# Mutating a minibinder against a Corynebacterium DUF4259 domain-containing protein

Target, a DUF4259 domain-containing protein from Corynebacterium: MGTWNYGPFDNDHALDAVRALADGSFKMDRFRFDCGELPLDSAQAEVVVALVAVMNGHLPSDEFEEALAFEFSFHDRIWLRRQVRALLTSRDSDLYEQWQEAGELDQWLAATRYATGVSRRARRRTAKATRKRARG

Starting minibinder: SEEARRYYRRRREELYRELRANGVSAATVAHMRAQADELGDDLDDGRDFVEMFEMYVRNPEKAAPIFESVFGPPPR

Structure prediction before any mutation:
Amino acid sequence: MGTWNYGPFDNDHALDAVRALADGSFKMDRFRFDCGELPLDSAQAEVVVALVAVMNGHLPSDEFEEALAFEFSFHDRIWLRRQVRALLTSRDSDLYEQWQEAGELDQWLAATRYATGVSRRARRRTAKATRKRARG
Amino acid sequence: SEEARRYYRRRREELYRELRANGVSAATVAHMRAQADELGDDLDDGRDFVEMFEMYVRNPEKAAPIFESVFGPPPR
Repeated sequence: MGTWNYGPFDNDHALDAVRALADGSFKMDRFRFDCGELPLDSAQAEVVVALVAVMNGHLPSDEFEEALAFEFSFHDRIWLRRQVRALLTSRDSDLYEQWQEAGELDQWLAATRYATGVSRRARRRTAKATRKRARG
Repeated sequence: SEEARRYYRRRREELYRELRANGVSAATVAHMRAQADELGDDLDDGRDFVEMFEMYVRNPEKAAPIFESVFGPPPR
């Protein structure tokens, strides 16, 4: 189980999740049930960030292109975005605290906000580069 | 776009009225409104809330447990 940088796909949990999206095997209902209440553990948090990054059109590489075809329900999309928002604002989150202790919190926050699009929504006056996944 | 965001906001207000007219409790509708207001005017959330509330209108037996799994029950 490794993490080698602060990007949304710079860890094994994220890559495993994206691979499961790409081959259609990811069990979103089971994942959400296993997470239960906040705070998420580090592995769960890394998966959530990766899922929302894919929802926002980001991939680790073109190898995972089929992950973009994975269909998230509207209630799962709301739940996932709420989890990311909680991760980015809660100092009690294990993952947030780990990056803070590593001295790379600002880098992790910026990379995560960019990849997931959550900071663009939270910052209603910042709106630029509004690239969304094609839906209509 | 700004037009889509304004549309979703107006649509949510229509849906709250429709839910009340269909017998959904004031507490449940207030809870729905509180959750949608908390997330603000983000376009992606706005669309997803509208879809969720439309599902609630069409099939409350299916939608209610889904809504509560994401947001919890109404406050007491």

All structures and binding effects described here come from computation, and none has been measured experimentally.

## Trial 1: Leu19 and Ile66

The binder receives methionine in place of Leu19, which has no steady target contact, and serine in place of Ile66, which rests against target His75. Predicted affinity is lower, and the starting design remains the baseline. No reliable binding arrangement emerges. Serine may be too small to cover the histidine ring, although either mutation could be responsible.

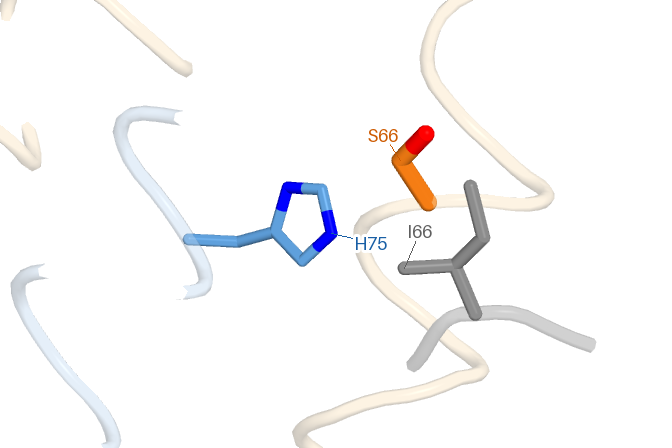
Serine in place of Ile66 beside target His75, with the old side chain gray, the new one orange and target residues blue. The close-ups each come from a single predicted structure, whose polar contacts are dashed; the text follows the consensus of the predictions, so the two can differ.

## Trial 2: Gln35 and Asp48

This variant has methionine in place of Gln35 and serine in place of Asp48. The glutamine hydrogen-bonds to target Arg82; the aspartate lies against target Phe74 and Ile78 and forms salt bridges with Arg77 and Arg81. The modelled interaction gets weaker, and the pair is dropped. The binder cannot be placed confidently. Losing a negative charge between arginines is a plausible cause.

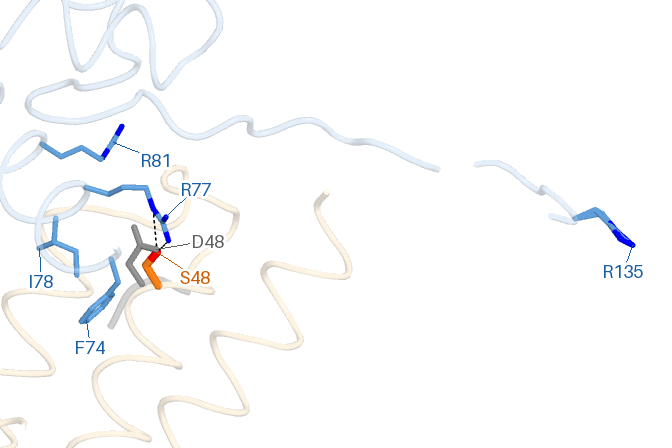
Serine in place of Asp48, with target Phe74, Arg77, Ile78 and Arg81.

## Trial 3: Arg47 and Met52

Tyrosine in place of Arg47, which has no regular target partner, accompanies valine in place of Met52, which touches target Phe74 and His75. Predicted binding is reduced, so the baseline stands. The new contacts are uncertain, but short, branched valine may fail to reach rings accessible to methionine.

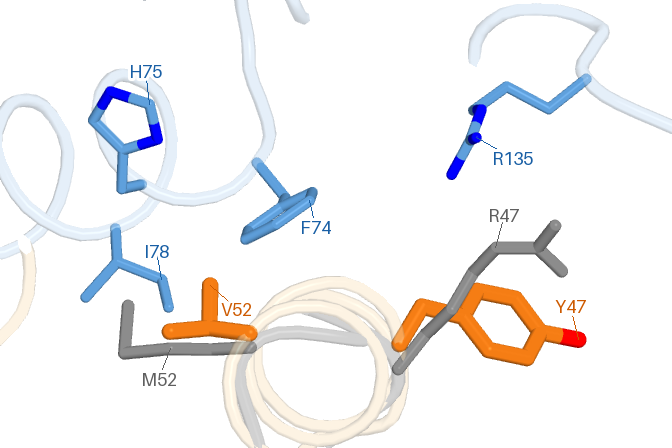
Tyrosine in place of Arg47 and valine in place of Met52, overlaid on the baseline pose near target Phe74, His75 and Ile78.

## Trial 4: Leu39 and Pro74

The mutations are glutamate in place of Leu39, which grazes target Ile78, Arg82 and Arg85, and alanine in place of Pro74, a loop residue without lasting target contact. The modelled interface improves, and both enter the baseline.

The binder shifts, and its Glu39 forms salt bridges with target Arg82 and Arg85, while its Glu51 loses one with target Arg77. Ala74 remains uninvolved. Removing a hydrophobic side chain from charged surroundings and supplying a countercharge could both help, though neither mutation is tested alone.

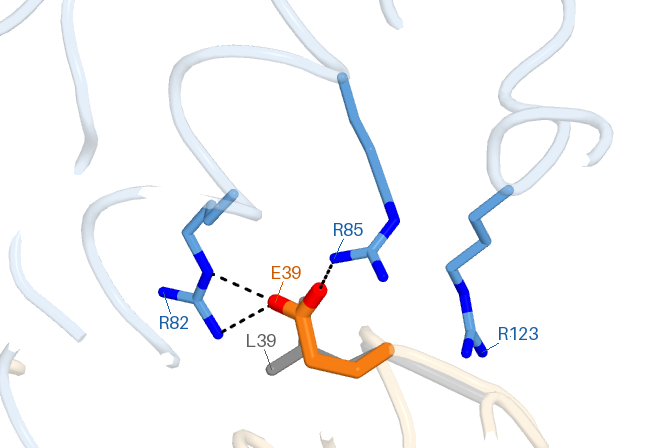
Glutamate in place of Leu39 near target Arg82 and Arg85, with the old binder overlaid on the new pose.

## Trial 5: Ile66 and Val70

Threonine in place of Ile66 is combined with tyrosine in place of Val70. Both old residues touch target His75, and the valine also meets target Arg32 and Trp79. Predicted affinity is far lower, and neither is kept. With no dependable structure, one can only suspect that shrinking one side chain while enlarging its neighbor upsets their shared packing.

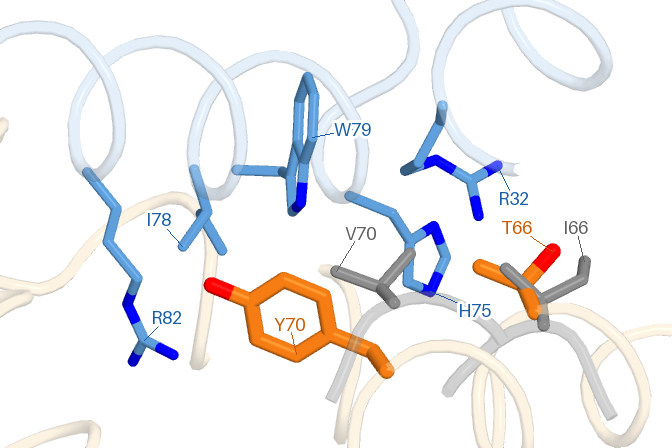
Threonine in place of Ile66 and tyrosine in place of Val70, overlaid on the baseline pose near target Arg32, His75 and Trp79.

## Trial 6: Ile66 and Phe71

Next come tyrosine in place of Ile66, beside target His75, and tryptophan in place of Phe71, which leans on target Ile78 and Arg82. The pair is predicted to destabilize the complex severely and is discarded. The binder's position is unresolved; the larger side chains may crowd its fourth helix away from the target.

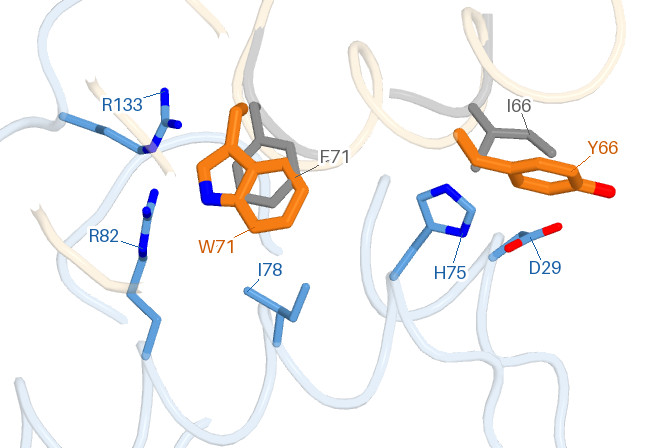
Tyrosine in place of Ile66 and tryptophan in place of Phe71, overlaid on the baseline pose near target His75, Ile78 and Arg82.

## Trial 7: Val70

Tyrosine in place of Val70 now appears alone, where valine contacts target Arg32, His75 and Trp79. The modelled interface deteriorates sharply, so valine stays. No convincing arrangement results. With the present binder neighbors, the site may not accommodate a large ring.

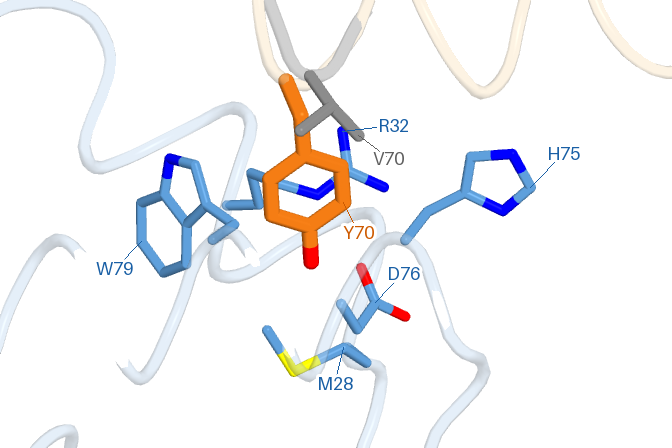
Tyrosine in place of Val70, overlaid on the baseline pose near target Arg32, His75, Asp76 and Trp79.

## Trial 8: Glu38 and Met52

The binder takes proline in place of Glu38 and glutamine in place of Met52. The glutamate pairs with target Arg82 and has a backbone hydrogen bond with Arg123; the methionine covers target Phe74 and His75. Predicted binding is greatly reduced, and the baseline holds. New contacts cannot be assigned. Proline may distort the second helix, and a polar amide may suit the rings poorly.

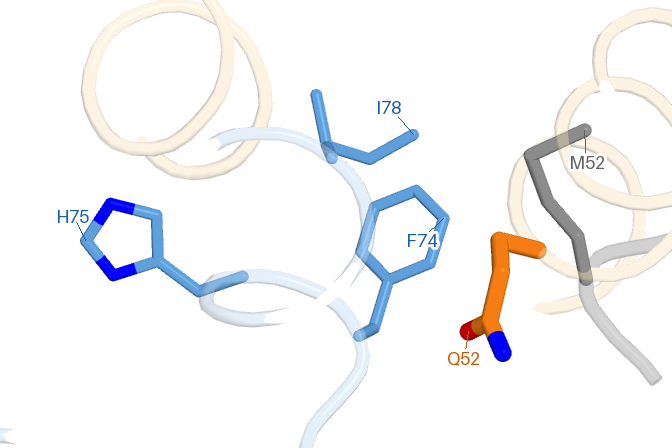
Glutamine in place of Met52, with target Phe74, His75 and Ile78.

## Trial 9: Met55

The sole mutation is tyrosine in place of Met55, which lies against target Phe74. The modelled interaction gets much stronger, and Tyr55 joins the baseline.

Tyrosine keeps the same partner, probably offering it a broader, more rigid surface. Elsewhere, binder Glu51 regains its salt bridge with target Arg77 and leaves Phe74, while binder Ser69 loses its hydrogen bond to target Arg32.

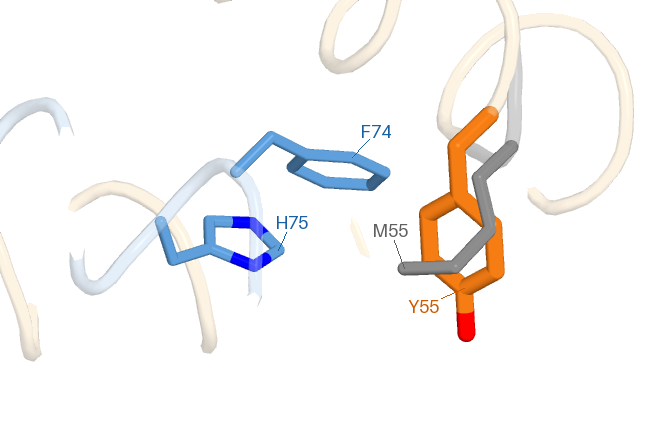
Tyrosine in place of Met55, with target Phe74 and His75.

## Trial 10: Glu39 and Asp41

Glycine in place of Glu39 comes with threonine in place of Asp41. The glutamate bridges to target Arg82, Arg85 and Arg121, whereas the aspartate only brushes target Arg124. Predicted binding is essentially unchanged, and the baseline is retained.

Gly39 and Thr41 make glancing contact with target Arg85 and Ala122, respectively. New backbone hydrogen bonds, from binder Gln35 to target Arg82 and binder Asp44 to target Arg81, may offset the missing salt bridges.

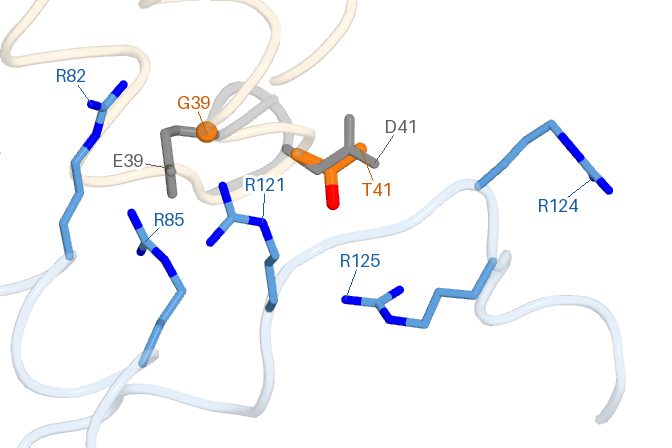
Glycine in place of Glu39 and threonine in place of Asp41, with target Arg82, Arg85, Arg121 and Arg124.

## Trial 11: Glu38 and Glu39

This trial puts arginine in place of Glu38 and lysine in place of Glu39. Both glutamates have backbone hydrogen bonds with target Arg121, and Glu39 pairs with target Arg82, Arg85 and Arg121. Predicted affinity is much lower, so both acids stay. The binder finds no well-defined position, plausibly because the target's arginines repel the added positive charges.

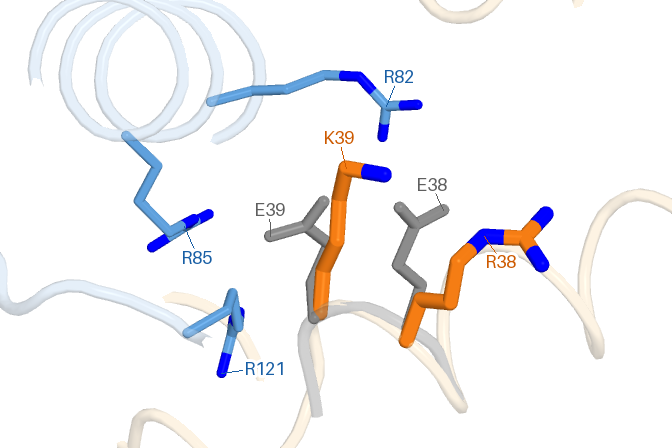
Arginine in place of Glu38 and lysine in place of Glu39, overlaid on the baseline pose near target Arg82, Arg85 and Arg121.

## Trial 12: Asp45 and Glu51

The variant carries glutamate in place of Asp45, which bridges to target Arg81, Arg85 and Arg121, and glutamine in place of Glu51, which bridges to target Arg77. The modelled interaction gets far weaker, and both are set aside.

Glu45 still touches Arg81 but pairs only with Arg85. Gln51 hydrogen-bonds to Arg77 and touches target Phe74, and binder Asp42 loses its bridge to Arg85. The network seems sensitive to side-chain length, charge or both.

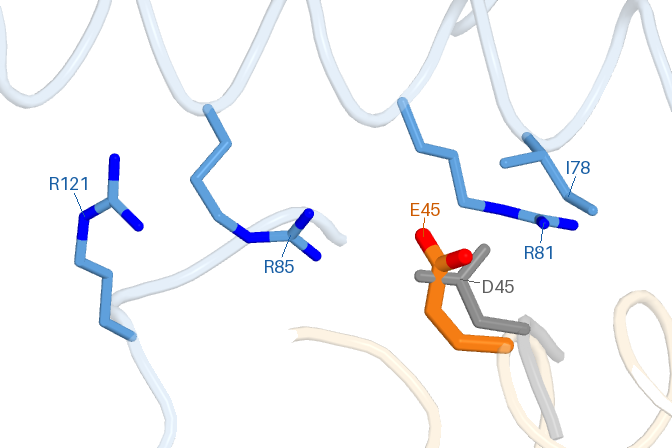
Glutamate in place of Asp45, with target Arg81, Arg85 and Arg121.

## Trial 13: Ile66 and Val70

Arginine in place of Ile66 is paired with tyrosine in place of Val70. Both old residues contact target His75, and the valine also reaches Trp79. Predicted binding is improved, making this the baseline.

Arg66 stays against His75. Tyr70 nestles against target Arg32, His75 and Trp79 and hydrogen-bonds to Asp76, while binder Ser69 gains a backbone hydrogen bond with Arg32. Since this tyrosine fares badly in trials 5 and 7, context appears decisive: flexible Arg66, the intervening arrival of Tyr55, or both may let it fit.

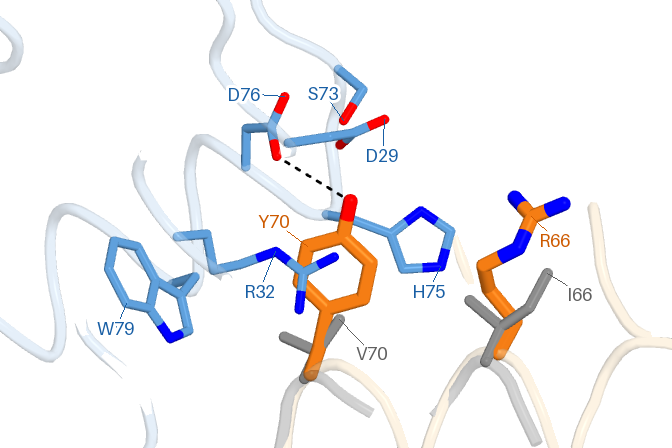
Arginine in place of Ile66 and tyrosine in place of Val70, with target Arg32, His75, Asp76 and Trp79.

## Trial 14: Phe49

Isoleucine in place of Phe49 alters a contact with target Ile78. Predicted affinity is about the same, and the mutation is not adopted. Ile49 also touches Ile78, suggesting that hydrophobic surface suffices here without a ring.

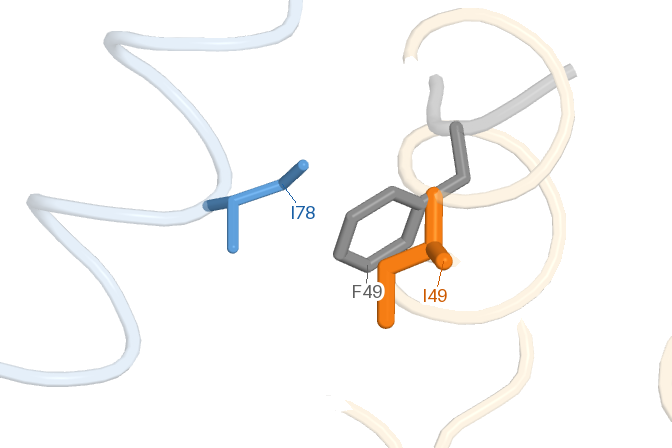
Isoleucine in place of Phe49, with target Ile78.

## Trial 15: Gln35 and Phe49

Phenylalanine in place of Gln35, which hydrogen-bonds to target Arg82, accompanies isoleucine in place of Phe49, beside target Ile78. Together they are predicted to stabilize the complex, and both are carried forward.

Both new residues touch Ile78, and Phe35 also lies along Arg82. Binder Glu38 gains a salt bridge with target Arg121, binder Asp42 loses one with Arg85, and binder Phe71 trades Arg82 for target Trp79. Because Ile49 alone is neutral, added packing by Phe35 is the likelier source of the gain.

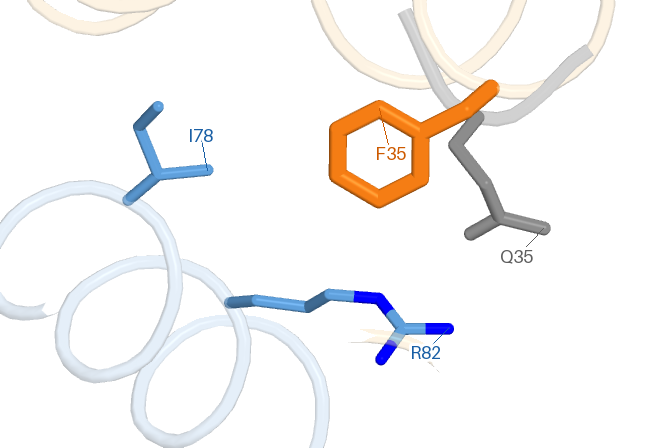
Phenylalanine in place of Gln35, with target Ile78 and Arg82.

## Trial 16: Asp45 and Asp48

The binder receives valine in place of Asp45, which pairs with target Arg81 and Arg85, and threonine in place of Asp48, which pairs with target Arg77 and Arg81. The modelled interface deteriorates greatly, and the aspartates remain.

Val45 touches Arg81 and Thr48 touches target Phe74 and Ile78, but neither can form salt bridges. Binder Met52 and Tyr55 also lose Phe74. New bridges from binder Asp42 and Asp44 to target Arg85 and Arg81 apparently cannot compensate.

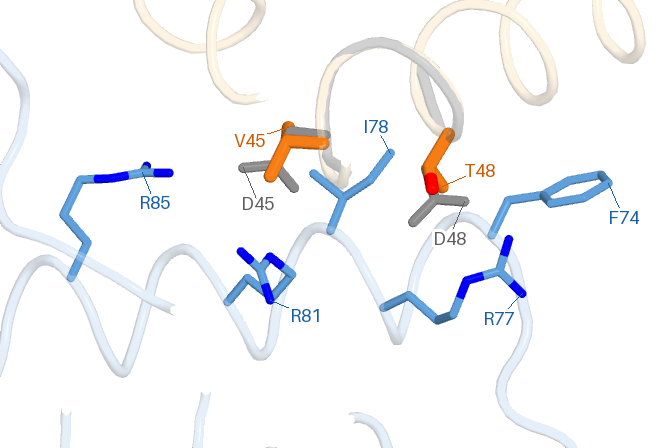
Valine in place of Asp45 and threonine in place of Asp48 near target Arg77, Arg81 and Arg85, with the old binder overlaid on the new pose.

## What the target favors

The best design is that of trial 15, with predicted affinity far higher than at the start: SEEARRYYRRRREELYRELRANGVSAATVAHMRAFADEEGDDLDDGRDIVEMFEYYVRNPEKAAPRFESYFGPAPR

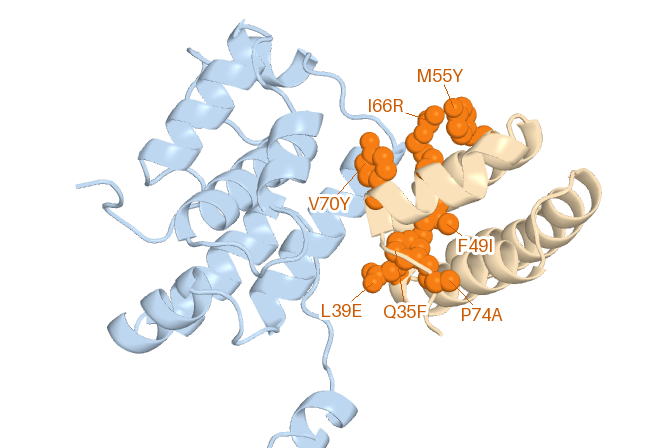
The final complex, with the target pale blue, the binder pale orange and side chains that differ from the start as orange spheres.

The predictions favor acids facing target Arg77, Arg81, Arg82, Arg85 and Arg121, particularly aspartates at binder positions 45 and 48 and glutamate at 51. Glutamates also suit 38 and 39, although glycine at 39 is tolerated alongside Thr41.

They also favor close packing over target Phe74, His75, Ile78 and Trp79. The binder supplies it through Tyr55, the clearest single gain, together with Phe35, Met52, Phe71 and a hydrophobic residue at 49. Tyrosine at 70 is favored only in designs that also carry Arg66 and Tyr55.

Judging from paired mutations, the changes to avoid are positive charges at 38 and 39, removing or lengthening the central aspartates, proline in the second helix, a shorter or polar residue at 52, and enlarging 66 and 71 together.